# Fitting a minibinder to GreA

The binder covers a surface of the bacterial transcription elongation factor GreA that runs from a group of strands and loops across to an acid-rich helix. It is a helical minibinder of 63 residues.

Target sequence: METTEEIVLTQDGYEGMKKKLEAYRKVLHEDLPKKLKLAKEHGAELRENKEYLDIQRDQEFYEQEVRRLEELLEKAKIIDEKHISTKAVGIGSRVTLKDLKSNKTEEYELVSPAESDPEENKISNGSPVGRALMGQKKGAEIKVETPAGALRYKIVDIEKA

Starting binder: MISEEEVREILKKYIGEGSEKYVRIVLAFLGPESPEELEALMRRNANGPSILRFLKRVARILQ

Predicted structure:
């Protein structure tokens, strides 16, 4: 049975992705063509020219990212902030996790895969840790199996992000 | 589906020596579904130390 995946974003997440999409479109349609033209003027026409190959690789990357963002924004459903619960972990939750081995804590925000942002401690609900957290309540312990060993956490607090 | 070895290879490419300790963190916290997805994530953050800072922060907590 094929399950229907629903992509859910906060309003801030939706706006952030729109901004990123426009930035990537600019790179793809303005910046990279200018770099390519300049590279050709420097005689960088051969397939073995590193500058030319790097530009082509960047073109492929940004093309893929633009398609990814376009599809996500078309399919995304914006959640009502009033429906973000503090009783159970969900998209839009800020959770404080305690590592049961070290007893150290850290805050993470649960987001959709498209909003994943490691620098901002935004982890995807599609990741193993994220999946284990979804629906859990304050005080719950989760165990996440990895090839390198299990990770064990306790949910110390759940807030609105 | 991405393998542990594919994660290891990509992390070594972008982070270099000392990347082995981050493999399980990537698998657990980022959960890429393909080598292409992980490459995109690494390139998306390549212009700064942002993903490395996250990996170091989590590694310190798991210490």
């Amino acid at each position: 049975m094929e399950t229907t995946e629903e992509i859910v974003l906060t309003q801030d997440g939706y706006e952030g992705m729109k901004k990123k999409l426009e930035a990537y479109r600019k790179v793809l349609h303005e910046d990279l063509p200018k770099k390519l033209k300049l590279a050709k003027e420097h005689g960088a026409e051969l397939r073995e020219n590193k500058e030319y190959l790097d530009i082509q690789r960047d073109q492929e990357f940004y093309e893929q990212e633009v398609r990814r963002l376009e599809e996500l924004l078309e399919k995304a459903k914006i959640i009502d902030e009033k429906h973000i619960s503090t009783k159970a972990v969900g998209i839009g939750s800020r959770v404080t996790l305690k590592d049961l081995k070290s007893n150290k804590t850290e805050e993470y925000e649960l987001v959709s895969p498209a909003e994943s942002d490691p620098e901002e401690n935004k982890i995807s609900n599609g990741s193993p840790v994220g999946r284990a957290l979804m629906g859990q309540k304050k005080g719950a312990e989760i165990k996440v199996e990895t090839p390198a060993g299990a990770l064990r956490y306790k949910i110390v607090d759940i807030e609105k992000a | 589906m991405i393998s542990e070895e594919e994660v290891r290879e990509i992390l070594k490419k972008y982070i270099g020596e000392g990347s082995e300790k981050y493999v399980r963190i990537v698998l657990a916290f980022l959960g890429p579904e393909s080598p292409e997805e992980l490459e995109a994530l690494m390139r998306r953050n390549a212009n700064g130390p942002s993903i490395l800072r996250f990996l170091k922060r989590v590694a310190r907590i798991l210490q």

Every structure and binding effect here comes from computation, and none from measurement. Each variant is built on the current lead, the best design so far, and compared with it.

## The strands and their flanking loops

Problem: In helix 2, binder Arg24 lies against target Ala148 and Leu151. In helix 4, binder Ser50 meets target Glu119, and binder Leu62 meets target Leu151 and Tyr153. What does p.Arg24Pro + p.Ser50Glu + p.Leu62Arg do?

Solution: Predicted binding is about the same, so the starting design stays. Pro24 keeps only target Ala148, Arg62 keeps only target Leu151, and Glu50 puts like charge beside target Glu119. New contacts elsewhere may offset these costs.

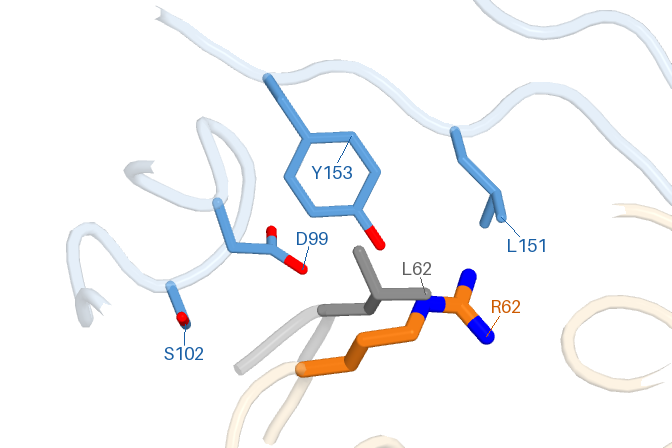
The p.Leu62Arg site near target Leu151 and Tyr153, with the old side chain gray, the new one orange and target residues blue. In every panel, a dashed line is a polar contact in that particular model; the text follows the consensus of the predictions, so the two can differ.

Problem: Binder Arg57, in helix 4, forms a salt bridge with target Glu106 and a hydrogen bond with target Asn121. How does p.Arg57His fare?

Solution: Predicted affinity decreases sharply, and the binder cannot be placed reliably. Histidine, shorter and mostly uncharged, probably cannot maintain these links.

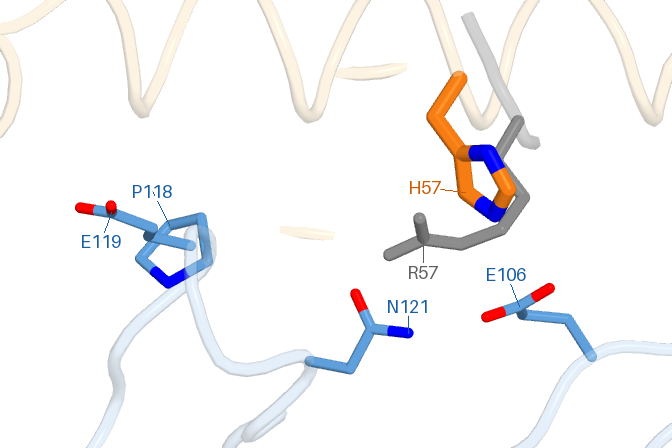
The p.Arg57His site with target Glu106, Pro118, Glu119 and Asn121.

Problem: Binder Glu4, in helix 1, touches target Pro147. Binder Ile61, in helix 4, rests on target Lys104 and Glu106, with a backbone hydrogen bond to target Ser102. What follows from p.Glu4Val + p.Arg24Pro + p.Ile61Arg, which also revisits the contact with target Ala148 and Leu151?

Solution: Predicted binding is stronger, and this variant becomes the current lead. Val4 keeps target Pro147, and Pro24 keeps target Ala148. Arg61 retains the Ser102 and Lys104 contacts while adding a salt bridge to target Glu106 and a hydrogen bond to the target Thr105 backbone. That charge pairing is a plausible contributor, but no substitution is tested alone.

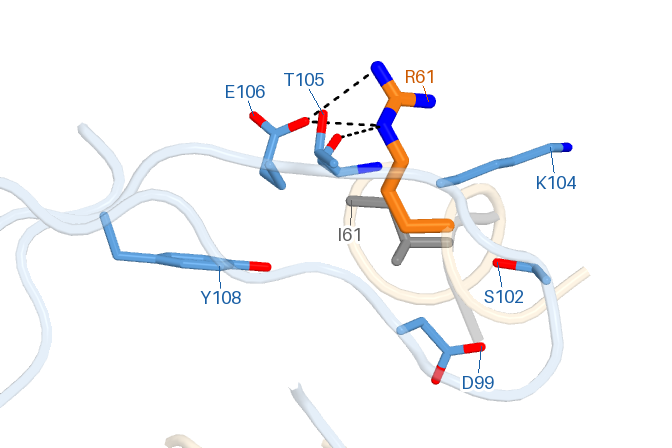
The p.Ile61Arg site with target Ser102, Lys104, Thr105 and Glu106.

Problem: In helix 2, binder Ala28 shares a backbone hydrogen bond with target Val129, and binder Leu30 touches target Pro118. Binder Leu62 now meets target Asp99 and Leu151. What about p.Ala28Pro + p.Leu30Phe + p.Leu62Lys?

Solution: Predicted binding is much weaker, with no dependable model of the complex. Proline lacks a backbone amide hydrogen and could disrupt the bond to target Val129 or distort the helix, though the other substitutions may share responsibility.

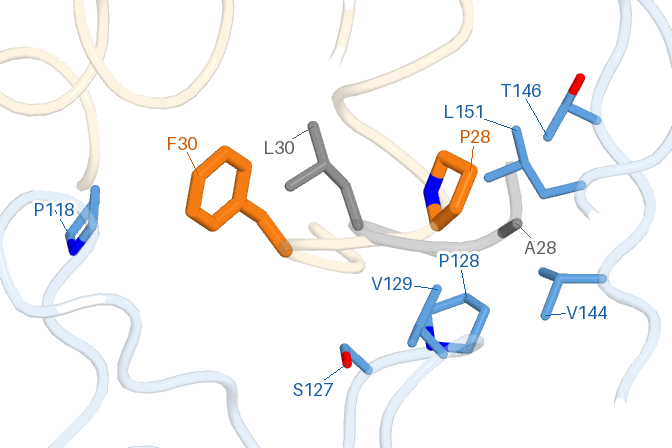
The p.Ala28Pro and p.Leu30Phe sites with target Pro118, Pro128 and Val129.

## The rim and the Pro118 loop

Problem: Binder Ala46 sits in the loop between helices 3 and 4, without lasting contact with the target. Does p.Ala46Asn matter?

Solution: Predicted affinity increases, making this the current lead. Asn46 has no lasting contact either, but binder Arg43 regains its packing against target Phe61, and binder Ser50 gains a hydrogen bond to target Glu119. Asparagine often suits turns, so it may help position the adjoining helices.

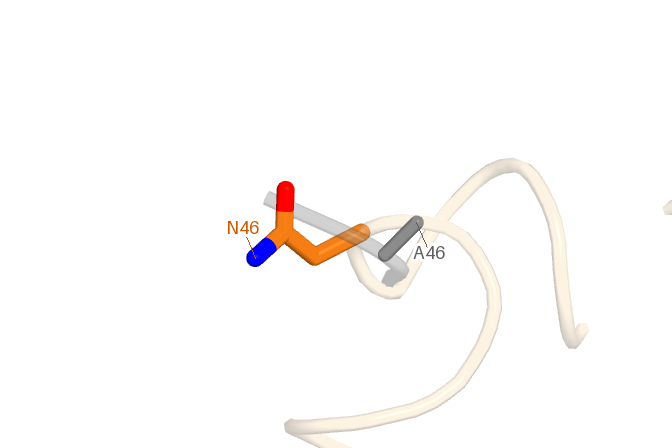
The p.Ala46Asn site, with the old binder overlaid on the new pose and no target residue near enough to draw.

Problem: Binder Pro24 touches target Ala148, binder Phe54 in helix 4 rests on target Pro118, and binder Leu62 meets target Asp99 and Leu151. How does p.Pro24Gly + p.Phe54Ala + p.Leu62Gly compare?

Solution: A large decrease in predicted affinity comes with an uncertain placement. All three substitutions remove nonpolar surface, and glycine may also loosen the helices, so no single cause stands out.

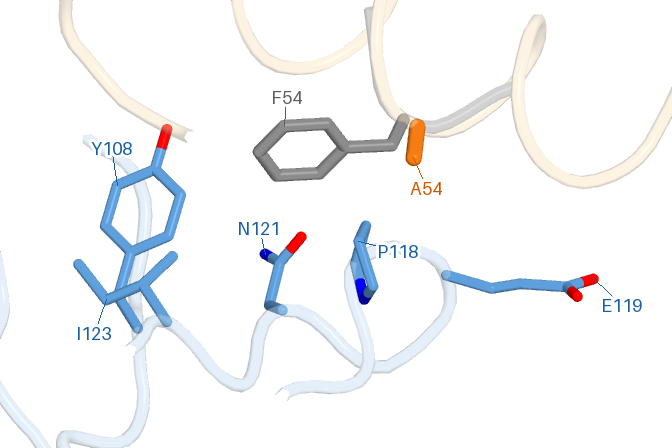
The p.Phe54Ala site, overlaid on the earlier design's pose, with target Tyr108, Pro118 and Ile123.

Problem: Binder Tyr14, in helix 1, only grazes target Arg57. What is the effect of p.Tyr14His?

Solution: The variant's predicted binding is weaker. His14 makes no persistent target contact, binder Phe29 loses target Ile123 and Leu151, and binder Ser50 loses its hydrogen bond. These distant effects suggest that tyrosine supports the binder's shape.

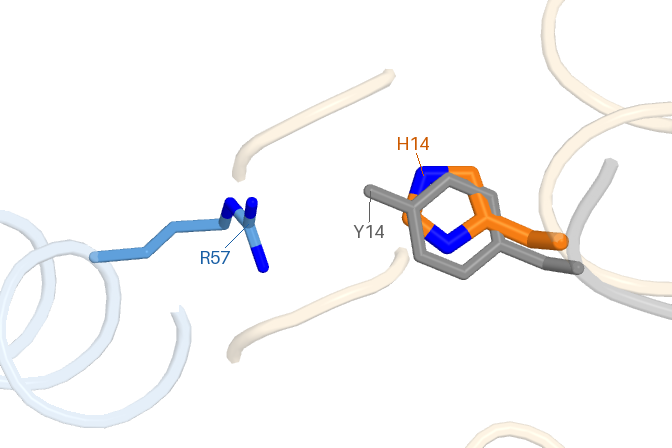
The p.Tyr14His site with target Arg57.

Problem: Binder Asn45, in the loop after helix 3, brushes target Asp117 and Pro118. What happens with p.Asn45Trp?

Solution: Predicted affinity decreases. Trp45 settles against target Pro118, but binder Leu30 loses that same partner, and the Ser50 hydrogen bond disappears. The bulky ring may displace more useful contacts than it supplies.

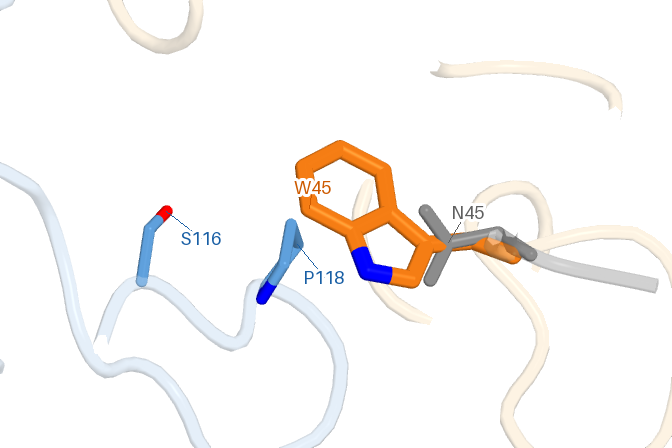
The p.Asn45Trp site with target Ser116 and Pro118, the old binder overlaid on the new pose.

Problem: Binder Leu41, in helix 3, now has no regular target partner. Binder Asn45 skims target Asp117 and Pro118, and binder Ser50 hydrogen-bonds to target Glu119. Where does p.Leu41Met + p.Asn45Trp + p.Ser50Glu lead?

Solution: This combination gives far weaker predicted binding. Met41 finds no steady partner, Trp45 covers target Ser116, Asp117 and Pro118, and binder Leu30 again loses Pro118. Glu50 touches target Glu119 without the hydrogen bond. Pairing two acids may add to tryptophan's cost, although methionine's share is unknown.

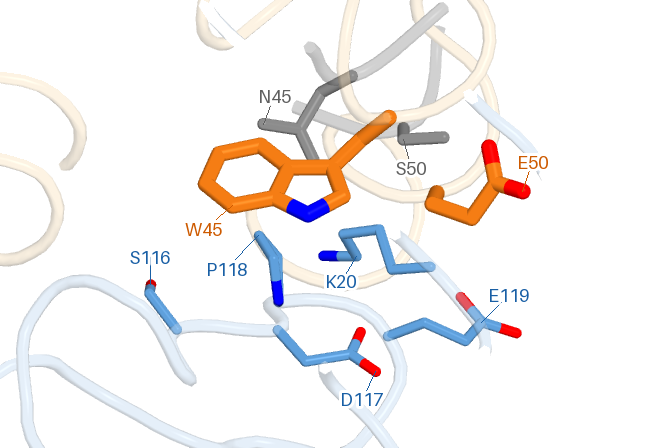
The p.Asn45Trp and p.Ser50Glu sites with target Ser116, Asp117, Pro118 and Glu119.

Problem: Binder Ala40, in helix 3, just reaches target Phe61. Binder Asn45 skims the target Pro118 loop, and binder Leu62 meets target Asp99 and Leu151. How does p.Ala40Glu + p.Asn45Trp + p.Leu62Arg perform?

Solution: Predicted binding is weaker than the current lead's. Glu40 has no stable contact, Arg62 keeps both partners, and Trp45 lies against target Asp117 and Pro118. Binder Leu30 loses Pro118 once more, consistent with crowding by tryptophan, though the other substitutions may contribute.

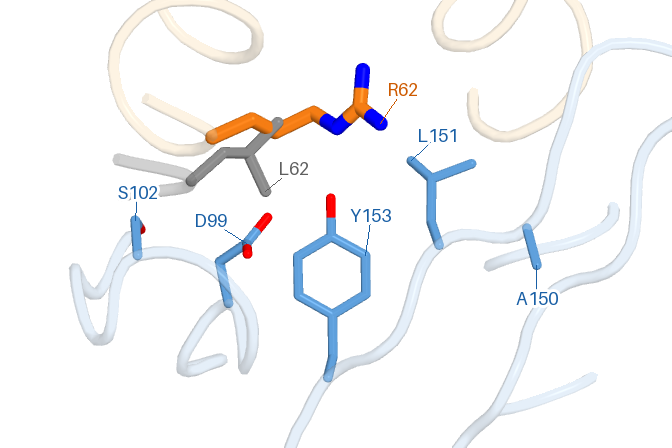
The p.Leu62Arg site with target Asp99, Leu151 and Tyr153.

## Nonpolar patches and their borders

Problem: Binder Phe29, in helix 2, nestles among target Tyr108, Ile123, Val129, Leu151 and Tyr153. What does p.Phe29Thr do?

Solution: Predicted affinity decreases greatly, and no trustworthy arrangement emerges. Small, polar threonine probably leaves this hydrophobic pocket underfilled.

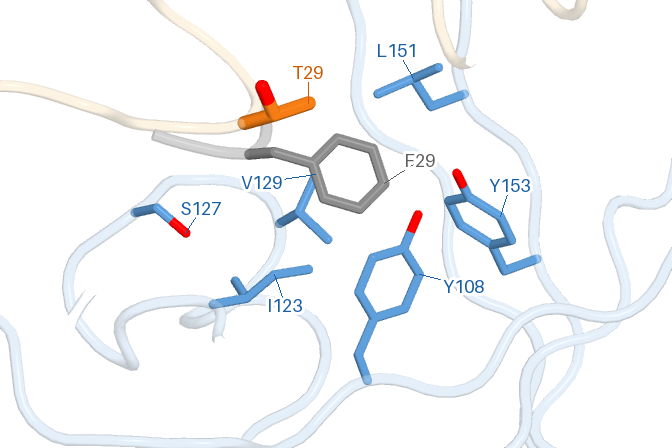
The p.Phe29Thr site with target Tyr108, Ile123, Val129, Leu151 and Tyr153.

Problem: Binder Ala40 has only its faint contact with target Phe61. What does p.Ala40Glu do alone?

Solution: It decreases predicted affinity. Glu40 finds no lasting partner, while binder Arg43 loses its packing on target Phe61 and binder Arg44 its packing on target Glu65. Another acid may be unwelcome beside this acid-rich target helix.

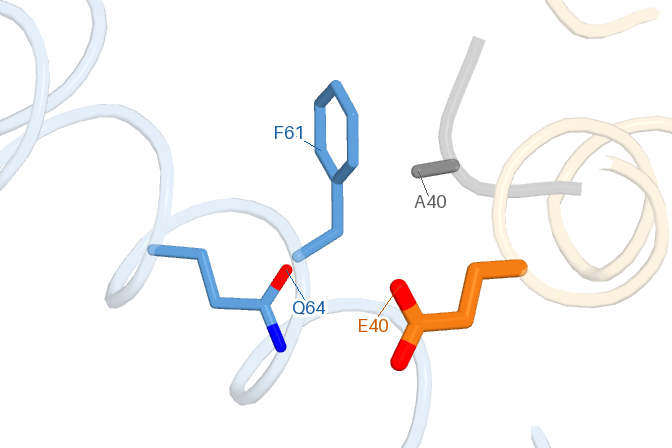
The p.Ala40Glu site with target Phe61 and Gln64.

Problem: Binder Ile51, in helix 4, leans on target Pro118. How does p.Ile51Phe compare?

Solution: Weaker binding is predicted. Phe51 keeps the contact, but binder Leu27 shifts from target Thr146 to Pro147, binder Val4 loses target Pro147, and binder Phe29 loses target Ile123. The larger ring may nudge the binder out of position.

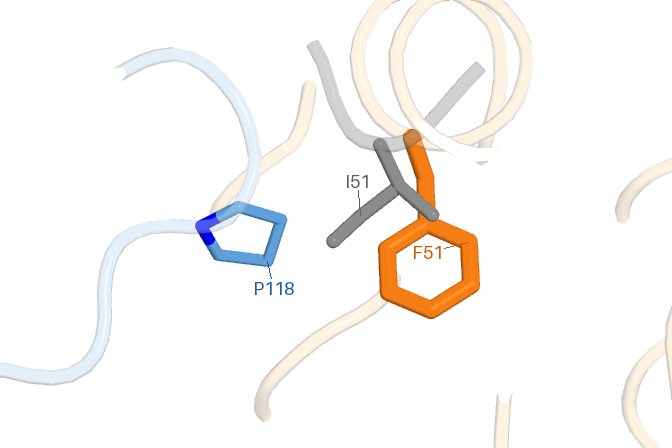
The p.Ile51Phe site with target Pro118.

Problem: In helix 2, binder Val23 grazes target Ala148, binder Pro24 rests against it, and binder Leu30 touches target Pro118. What comes of p.Val23Glu + p.Pro24Lys + p.Leu30Pro?

Solution: Predicted binding is far weaker, and the binder's position is unresolved. Proline at 30 could distort the helix beside binder Phe29, and the new charges face a nonpolar patch. These effects cannot be separated.

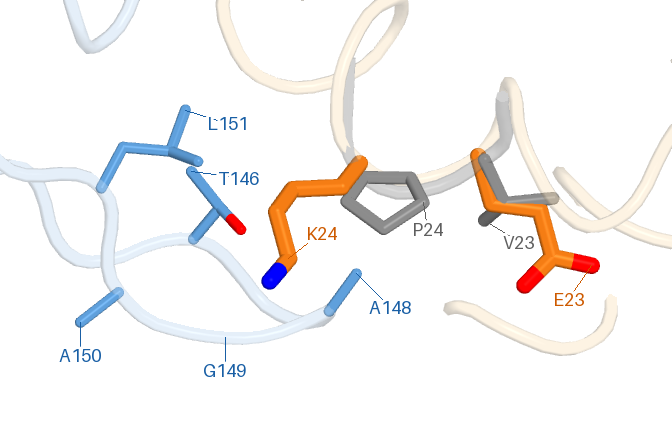
The p.Val23Glu and p.Pro24Lys sites with target Thr146, Ala148 and Leu151.

Problem: Binder Ile51 and Phe54 both touch target Pro118, and terminal binder Gln63 makes a backbone hydrogen bond to target Lys104. What is expected of p.Ile51Arg + p.Phe54Met + p.Gln63Asn?

Solution: Predicted affinity decreases steeply, leaving no reliable pose. Adding charge and removing an aromatic ring may spoil the packing around target Pro118, but neither change is isolated.

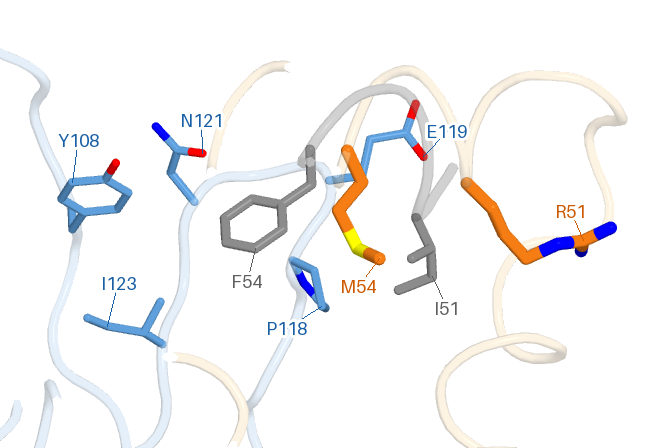
The p.Ile51Arg and p.Phe54Met sites, overlaid on the earlier design's pose, with target Pro118, Glu119 and Ile123.

Problem: Binder Phe29 occupies the pocket by target Val129, binder Arg53 in helix 4 forms a salt bridge with target Glu119, and the binder Gln63 backbone bonds to target Lys104. How does p.Phe29Tyr + p.Arg53Lys + p.Gln63Leu fare?

Solution: Predicted binding is much weaker, without a convincing model of the complex. Tyrosine's hydroxyl may fit the pocket poorly, and lysine may not reproduce arginine's geometry. The combination leaves the cause open.

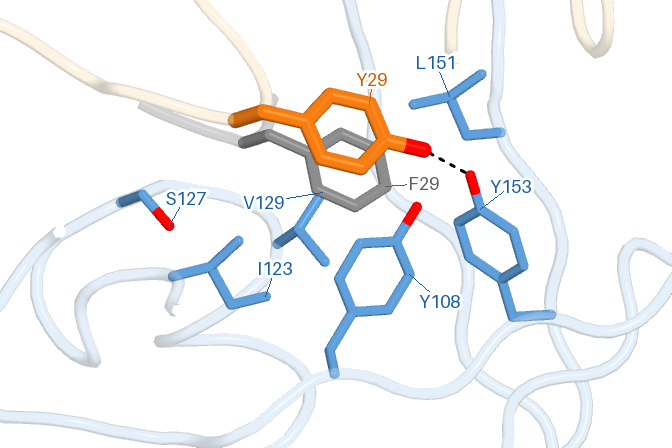
The p.Phe29Tyr site with target Tyr108, Ile123, Val129, Leu151 and Tyr153.

## The whole interface

The best design carries p.Glu4Val + p.Arg24Pro + p.Ala46Asn + p.Ile61Arg. Its predicted binding is much stronger than the starting design's, and its interface is modelled with confidence.

Final binder: MISVEEVREILKKYIGEGSEKYVPIVLAFLGPESPEELEALMRRNNNGPSILRFLKRVARRLQ

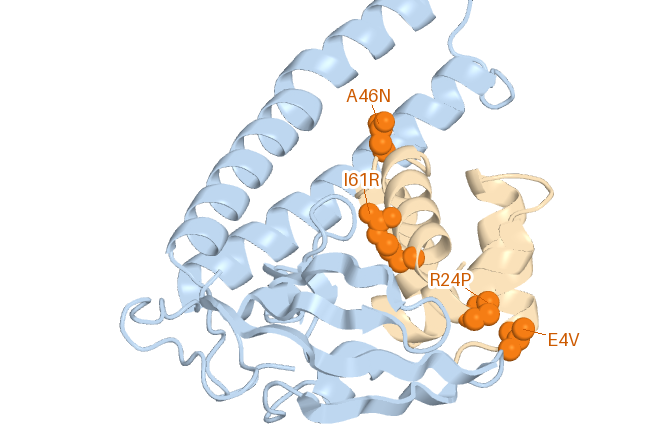
The final complex, with the target pale blue, the binder pale orange and side chains that differ from the start as orange spheres.

The predictions favor phenylalanine at binder position 29, filling the pocket of target Tyr108, Ile123, Val129, Leu151 and Tyr153, with binder Ala28 bonding to the Val129 backbone. They also favor arginine at binder position 57, reaching target Glu106, Asn121 and the backbone of the Pro118 loop. Single substitutions support both choices, as well as Tyr14 and Asn46, which probably act through the binder's shape.

The best model surrounds target Pro118 with nonpolar binder Leu30, Ile51 and Phe54. It pairs binder Arg43, Arg44, Arg53 and Arg61 with target Asp58, Glu65, Glu119 and Glu106, respectively, although these pairs are not tested individually.

The predictions argue against shrinking binder Phe29 or Arg57, adding bulky rings at binder positions 45 or 51, and placing an acid at 40. Less certainly, since the evidence comes from combined substitutions, they discourage proline at binder positions 28 or 30 and an acid at 50.